# Mutating a minibinder against a Solanum putative ovule protein

The starting design is an 88-residue minibinder whose first strand lies alongside a strand of its target, a putative ovule protein from Solanum. All structures and binding outcomes here are computed rather than measured.

Target sequence: MRVILALTVATLRKVSHLQPASGWNSRHLTYMIKLKCHECCWTSAPVHIRVSLTIRQGNNHFNAIVSCDCCGNIGTVRILQTMGTSIVREQVSMPVMLLEVMGVALNYNYLNFEFNWTVRAWFDERWNRIASFALRTGSYVVRMNEP

Starting binder: SDFDDFDDDDGDQVPFKTYFILRNKDTGKFTVYNDNGEEEVEADSIDDLKDAIKKVLGEDVELPEDEIAMVLKQMTSEDLREFLKARR

Co-folded model of the target and the binder:
């Protein structure tokens, strides 16, 4: 059993305060991870996890249970804590979540965000502030100049 | 790049670089995985961990020490062990 901290670093161009549109505290935020079997070379397809979606196994609750297609080994993932905050500056690590894994490891530093984003502000070519709007699911490439 | 033509990555995407820190409970050491998942950088302290993260992600990456130190303390605390026991 291993405890893992997931972190992310964003490149921000012309925006500030990047965060999920529903807020980081939403229990319905969906994250994607990739796993590899602890016993063999098998790797999973992307696995979706959410705080609000659990699978009960006896007295335990897990956010994902996977079975290795190669050797049948069972892996589990539990979200122990989420801790994301608004991303204000680029190139600063932001802790996202603390994970507990058993039977599997995380693969290739993979963590995707399956939700819409919003920003407080963004800037035009002349660095004037303009109104915020919701970003679509996926990534939005933004870079800010230093003040 | 020549490797991902089916994703829409023209200009308005936020490029995220994610990484994982794990703690070896037996040795007390921290490990940072590289982008390929093939090389691990071990660290004995928070200062060594900052160096390890810069090695994996680049020198421009900043680690907010106060927030990370609090989270790393949770990864090592007896309270985490008691939490895991209570969830069984």
């Amino acid at each position: 059993m291993r405890v893992i901290l997931a972190l992310t670093v964003a490149t921000l161009r012309k925006v500030s305060h990047l965060q999920p549109a529903s807020g980081w505290n939403s229990r319905h935020l969906t994250y994607m991870i990739k796993l590899k079997c602890h016993e063999c070379c098998w790797t999973s397809a992307p696995v979706h996890i959410r705080v609000s979606l659990t699978i009960r196994q006896g007295n335990n609750h897990f956010n994902a249970i996977v079975s290795c297609d190669c050797c049948g080994n069972i892996g589990t993932v539990r979200i122990l804590q989420t801790m994301g905050t608004s991303i204000v500056r680029e190139q600063v690590s932001m802790p996202v979540m603390l994970l507990e894994v058993m039977g599997v490891a995380l693969n290739y530093n993979y963590l995707n965000f399956e939700f819409n984003w919003t920003v407080r502000a963004w800037f035009d070519e002349r660095w004037n502030r303009i109104a915020s709007f919701a970003l679509r699911t996926g990534s939005y490439v933004v870079r800010m100049n230093e003040p | 790049s020549d490797f991902d033509d089916f994703d829409d990555d023209d200009g308005d995407q936020v490029p995220f670089k994610t990484y994982f820190i794990l703690r070896n409970k037996d040795t007390g050491k921290f490990t940072v995985y590289n982008d390929n998942g093939e090389e691990e950088v071990e660290a004995d302290s928070i200062d060594d961990l900052k160096d390890a993260i810069k090695k994996v992600l680049g020198e421009d990456v900043e680690l907010p020490e106060d927030e990370i130190a609090m989270v790393l303390k949770q990864m090592t605390s007896e309270d985490l062990r008691e939490f895991l026991k209570a969830r069984r």

Binder residues P15, K17, Y19 and I21 form backbone hydrogen bonds with target T11, V9, L7 and L5. Between them, the binder's F16 and F20 settle into largely hydrophobic patches. A binder loop brings E62 into a salt bridge with target R89, and the second and third helices cover target residues including V3, L5, L80 and M83.

Each step mutates the best design so far, and its mutations are carried forward only if predicted binding improves.

## Step 1: Positions 11, 17 and 87

The variant with G to M at position 11, K to W at 17 and R to T at 87 loses predicted affinity. Binder M11 reaches target W117, L135 and Y140, binder W17 rests on target V9, and position 87 stays free. However, the pose shifts, and binder T18 and F20 lose contacts with target N109, which may outweigh the added packing.

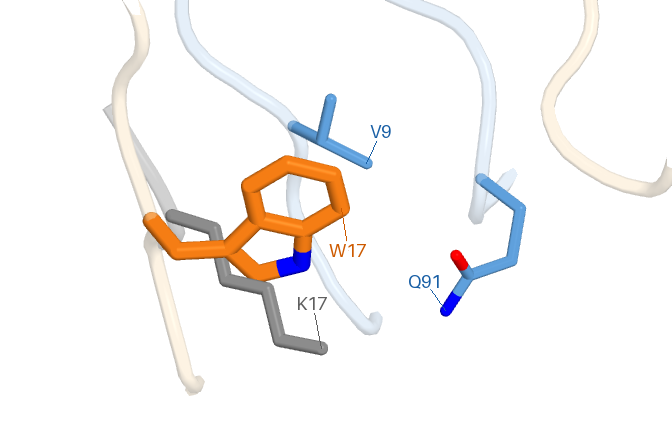
K to W at position 17 near target V9 and Q91, with the old side chain gray, the new one orange and target residues blue. The close-ups each come from a single predicted structure, whose polar contacts are dashed; the discussion ignores those that don't recur across predictions.

## Step 2: Positions 16, 67 and 84

With F to Y at position 16, E to F at 67 and L to Q at 84, the binder is expected to bind worse. No reliable pose emerges, so any explanation is tentative. A hydroxyl may suit the patch around target F113 and W117 poorly, and glutamine may be a poorer partner for target L80.

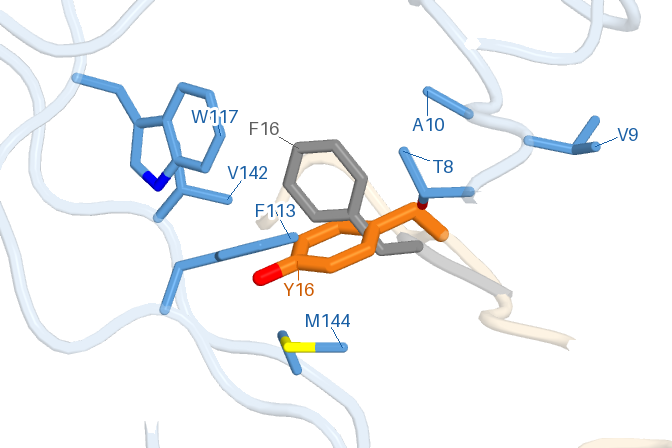
F to Y at position 16, with target A10, F113 and W117.

## Step 3: Position 71

Changing V to M at position 71 leaves a weaker predicted binder. Both side chains lie against target L5 and M83, but binder I68 moves from target P95 to L7, and binder P64 leaves target V92. The longer methionine may unsettle the surrounding fit.

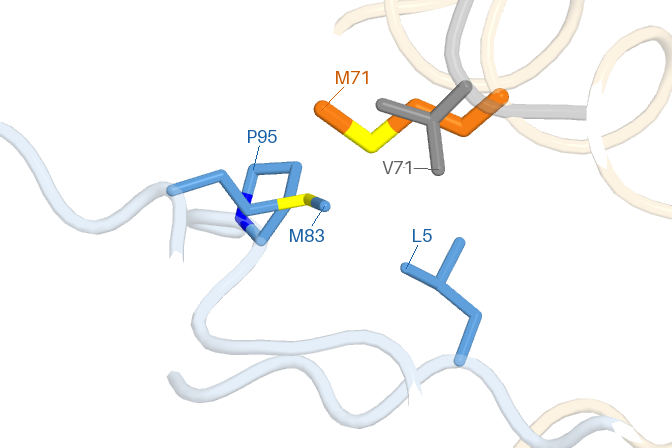
V to M at position 71, with target L5, M83 and P95.

## Step 4: Position 88

The variant with R to Q at position 88 roughly keeps its predicted affinity and is not retained. The binder's last residue trades a glancing contact with target N59 and N60 for one with L80, so little seems to be at stake.

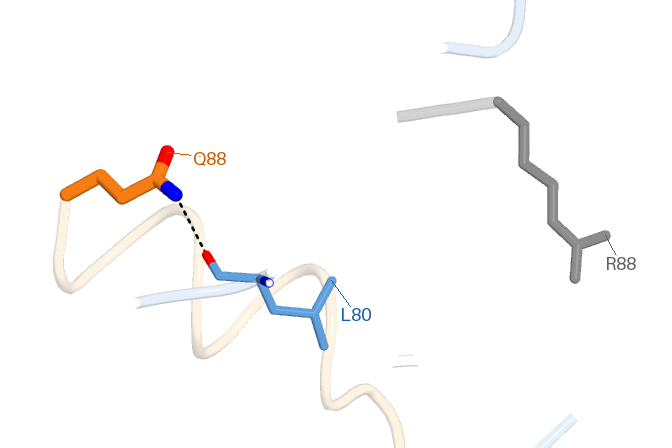
R to Q at position 88 near target L80, with the old binder overlaid on the new pose.

## Step 5: Position 23

If R becomes Y at position 23, the binder is predicted to bind better, and the mutation is kept. Both residues only graze target V3 from the first strand, so the contacts do not explain the gain.

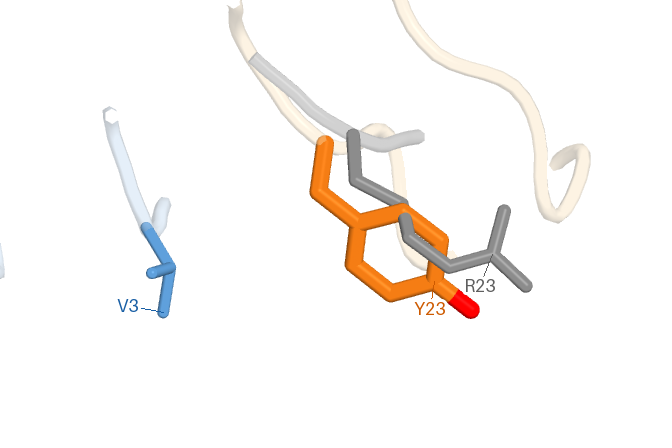
R to Y at position 23, with target V3.

## Step 6: Positions 6, 38 and 64

Swapping F to L at position 6, E to M at 38 and P to Q at 64 weakens predicted binding. Binder L6 settles against target V141, V142 and M144, while binder M38 finds no lasting partner. Binder Q64 hydrogen bonds to the backbone of target S93, but binder I68 loses target P95. Removing proline may loosen the loop leading into the second helix.

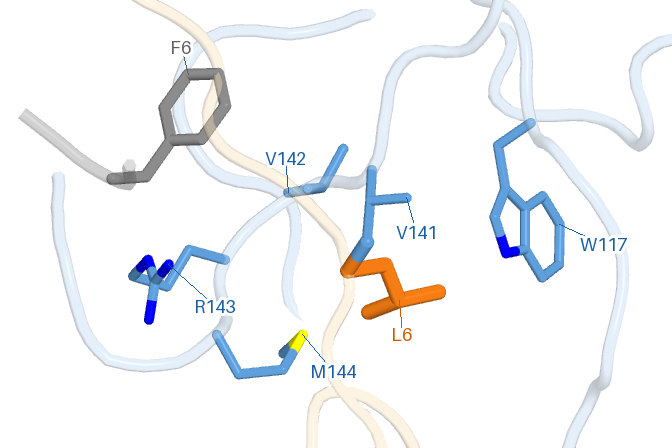
F to L at position 6 near target V141, V142 and M144, with the old binder overlaid on the new pose.

## Step 7: Position 59

The variant with E to K at position 59 suffers a large loss of predicted affinity. The glutamate only brushes target Q91, and the lysine holds no contact. Elsewhere, binder P64 slides from target V92 to P95, and binder I68 and M75 lose target P95 and I4. Reversing the charge may disturb the loop indirectly, though the contacts hardly explain so large a drop.

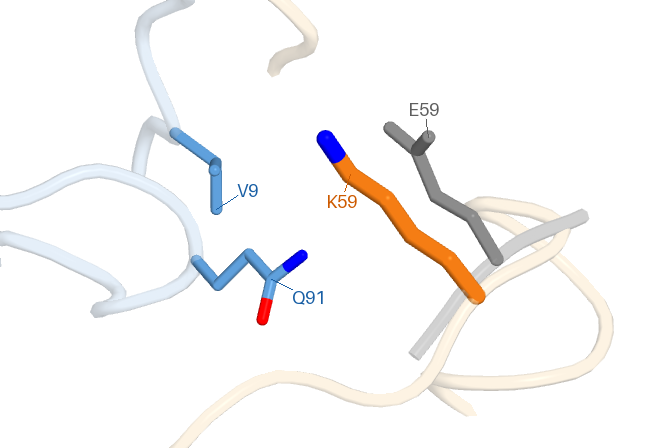
E to K at position 59, with target V9 and Q91.

## Step 8: Positions 12, 22 and 60

With D to S at position 12, L to E at 22 and D to A at 60, the binder is expected to bind better, and all three are kept. Where binder L22 merely leans on target R2, glutamate adds a salt bridge to it and a hydrogen bond to target Y108. The pose shifts, pairing the backbone of binder K25 with target M1. Binder S12 and A60 make little or no contact, so E22 is the likeliest contributor, although it is not tested alone.

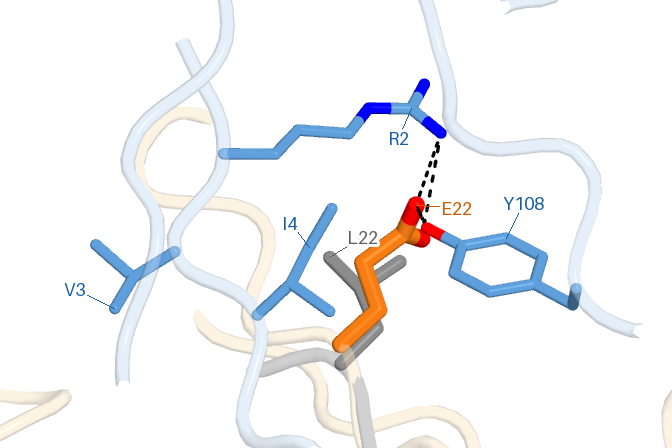
L to E at position 22, with target R2, I4 and Y108.

## Step 9: Positions 14, 24 and 57

Changing V to L at position 14, N to H at 24 and L to T at 57 gives a weaker predicted binder. Binder L14 reaches target W117, but the other two positions give up their faint contacts. The pose shifts and binder K25 unpairs from target M1, suggesting that this end of the strand pairing frays.

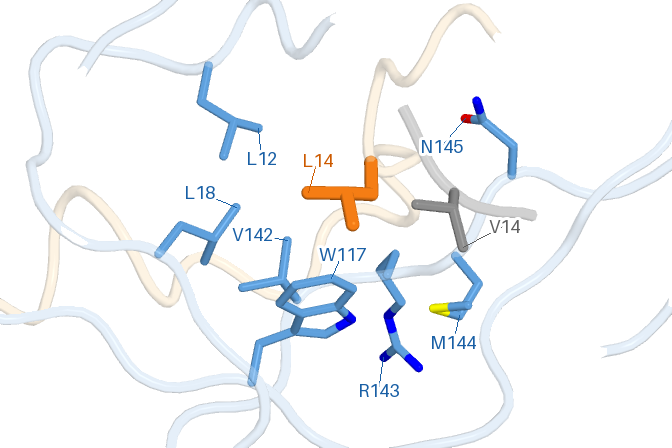
V to L at position 14, with target L12, L18 and W117.

## Step 10: Positions 16, 21 and 67

The variant with F to L at position 16, I to Y at 21 and E to G at 67 loses computed affinity. Binder L16 keeps target A10 and F113 but no longer reaches L18, I87 or W117, so it probably underfills the patch. Binder Y21 preserves the old contacts, while G67 loosens its hold on target P95 and may destabilize its helix. The pose also shifts.

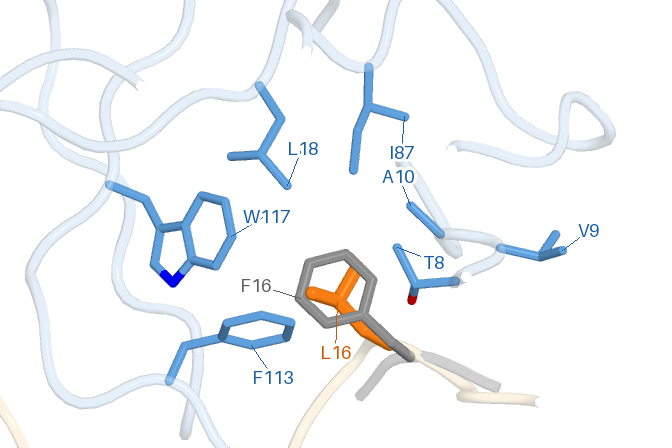
F to L at position 16, with target A10, L18, I87, F113 and W117.

## Step 11: Position 64

If P becomes T at position 64, the binder is predicted to bind worse. A light touch on target S93 disappears, the pose shifts, and binder E62 loses its salt bridge to target R89. Proline's rigid ring probably matters for shaping the loop more than for direct contact.

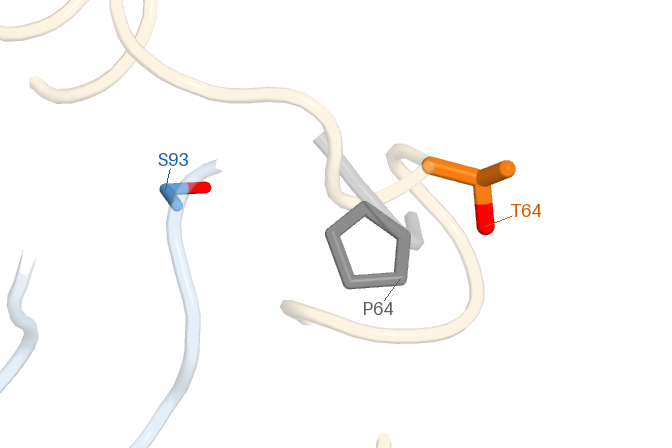
P to T at position 64, with target S93.

## Step 12: Positions 3, 57 and 63

Swapping F to L at position 3, L to K at 57 and L to M at 63 leaves a far weaker predicted binder. Binder L3 and M63 pick up target F133 and P95, but in the shifted pose binder Y19, I21 and E22 lose packing against target V9, L5 and Y108. A charge in place of leucine may disturb the first helix, though the three effects cannot be separated.

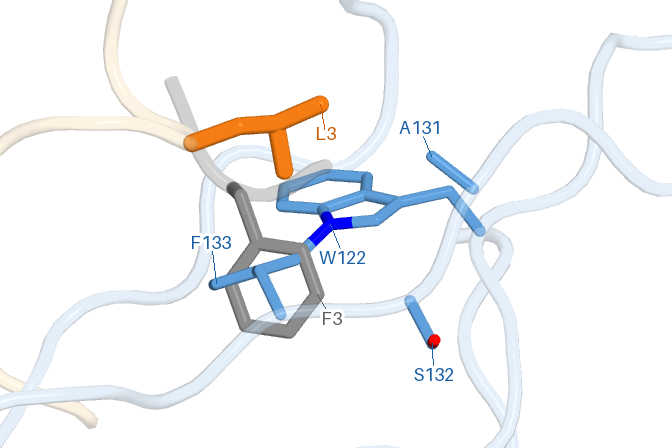
F to L at position 3 near target W122 and F133, with the old binder overlaid on the new pose.

## Step 13: Position 13

The variant with Q to G at position 13 has about the same predicted affinity and is set aside. Glutamine skims target V141 and R143, and glycine skims target Y140, so the side chain appears dispensable.

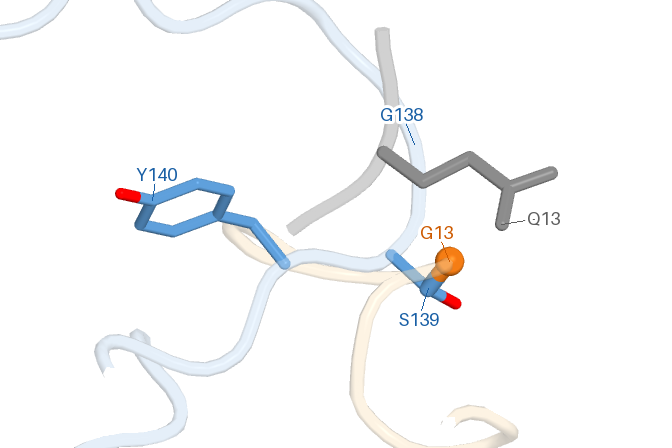
Q to G at position 13 near target G138, S139 and Y140, with the old binder overlaid on the new pose.

## Step 14: Positions 13, 15 and 35

With Q to G at position 13, P to L at 15 and D to E at 35, the binder is expected to bind better, making this the best design so far. Binder G13, V14 and L15 now form backbone hydrogen bonds with target R13, R143 and T11, and the leucine also lies against target R143. Binder E35 remains peripheral.

Glycine alone made no clear difference, so the gain needs at least one of its companions. Removing proline is the plausible cause, since it restores a backbone NH that strand pairing can use.

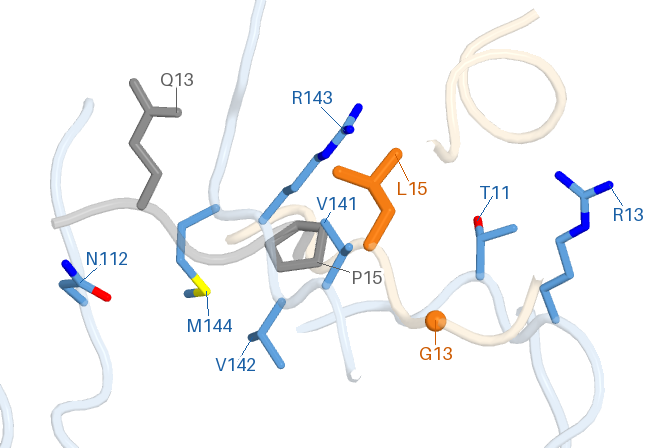
P to L at position 15 and Q to G at 13, with target T11, R13 and R143.

## Step 15: Position 19

Changing Y to P at position 19 weakens predicted binding. Backbone pairing with target L7 survives, but the side chain moves its packing from target V9 to L7, and binder T18 loses its hydrogen bond to target N145. Proline probably strains the middle of the strand.

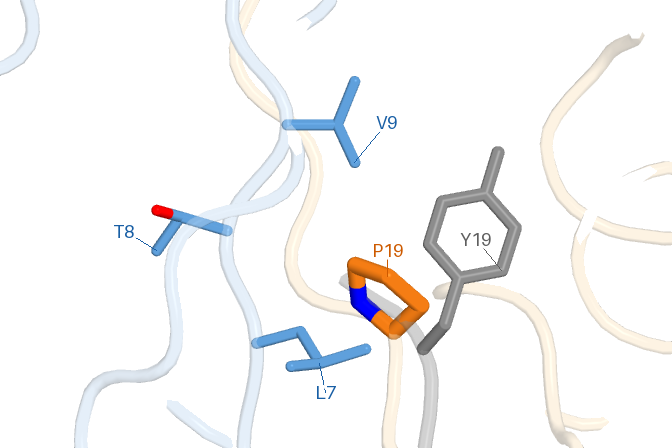
Y to P at position 19, with target L7, T8 and V9.

## Step 16: Positions 3, 19 and 62

The variant with F to M at position 3, Y to L at 19 and E to N at 62 roughly keeps its computed affinity and is not adopted. Binder M3 stays free, and L19 keeps its backbone pairing while losing target V9. Binder N62 gives up the salt bridge to target R89 but still pairs with target Q91 and S93. Backbone bonds may matter most here, or new contacts from binder F20 to target N109 and Y110 may compensate.

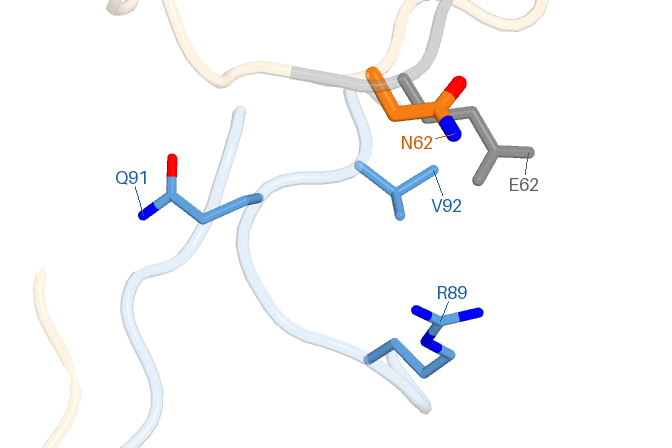
E to N at position 62, with target R89, Q91 and V92.

## Step 17: Position 21

If I becomes F at position 21, the binder is predicted to bind about equally well, so isoleucine stays. Both pair with the backbone of target L5 and cover target L5 and L7. The site seems to accept a larger hydrophobic group without rewarding it.

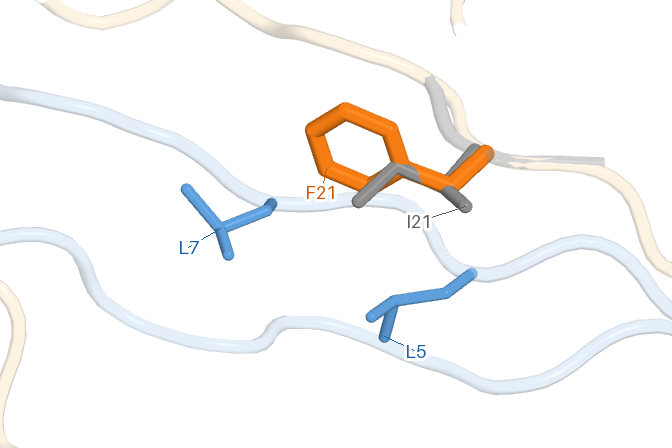
I to F at position 21, with target L5 and L7.

## Step 18: Position 18

Swapping T to I at position 18 leaves an about equally good predicted binder, and threonine stays. Isoleucine adds target F113 to the existing contact with L111, but backbone bonds from binder positions 14, 16 and 18 to target R143 or N145 are lost. The effects may cancel.

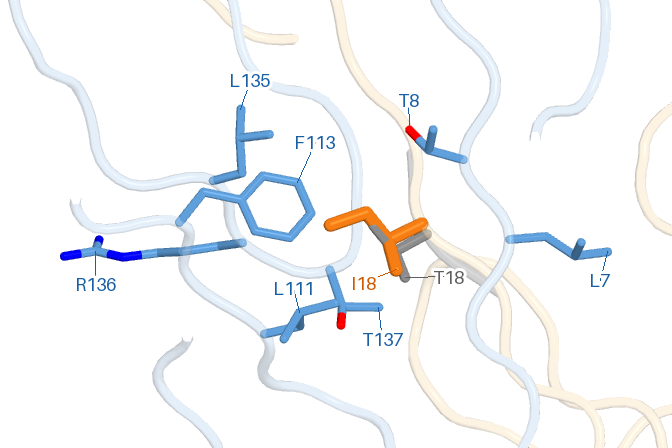
T to I at position 18, with target T8, L111 and F113.

## Step 19: Position 3

The variant with F to I at position 3 essentially keeps its predicted affinity and is not carried forward. Only a marginal contact with target R13 disappears, consistent with a minor role for this loop residue.

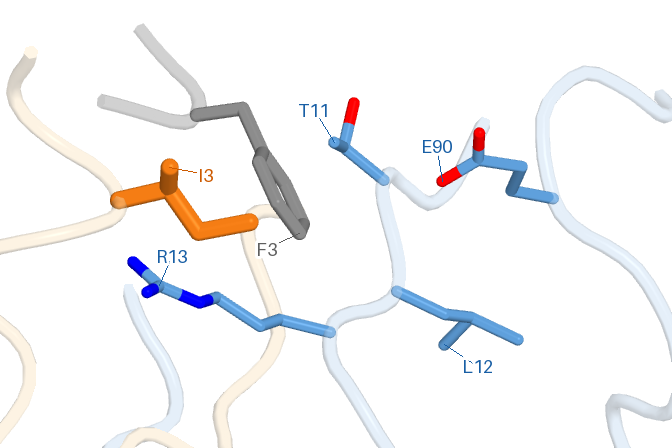
F to I at position 3, with target T11, L12, R13 and E90.

## The final design

The best design overall comes from step 14 and is predicted to bind far better than the start, with a confidently modelled interface. It carries Y23 from step 5, then S12, E22 and A60 from step 8, and G13, L15 and E35 from step 14.

Final binder: SDFDDFDDDDGSGVLFKTYFIEYNKDTGKFTVYNENGEEEVEADSIDDLKDAIKKVLGEAVELPEDEIAMVLKQMTSEDLREFLKARR

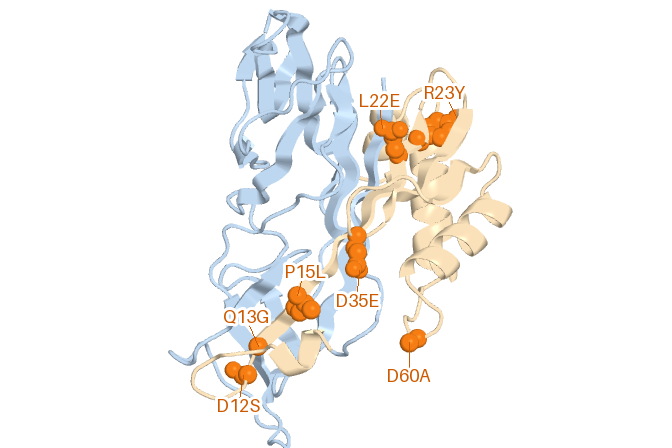
The final complex, with the target pale blue, the binder pale orange and side chains that differ from the start as orange spheres.

## What this target wants from a binder

The predictions favor a long, regular strand, with binder positions 13 to 25 pairing along the target backbone from R13 to M1. Binder positions 14, 16 and 18 also bond to the target segment from V141 to N145. This strand appears best kept free of proline.

Along it, the models favor a large nonpolar ring at position 16 for the patch around target F113 and W117, although the alternatives there came with other mutations. Binder F20, never varied, covers target I4, A6 and L106. Position 21 accepts isoleucine or phenylalanine, glutamate at 22 complements target R2 and Y108, and tyrosine outperforms arginine at 23 for reasons that remain unclear.

Beyond the strand, the predictions favor backbone pairing from binder position 62 to target Q91 and S93, proline at 64, and a compact valine at 71, which joins binder M75 over target L5 and L98. They argue against lysine at 59, methionine at 71, and extra hydrophobic contacts at the edges that come at the expense of the central fit.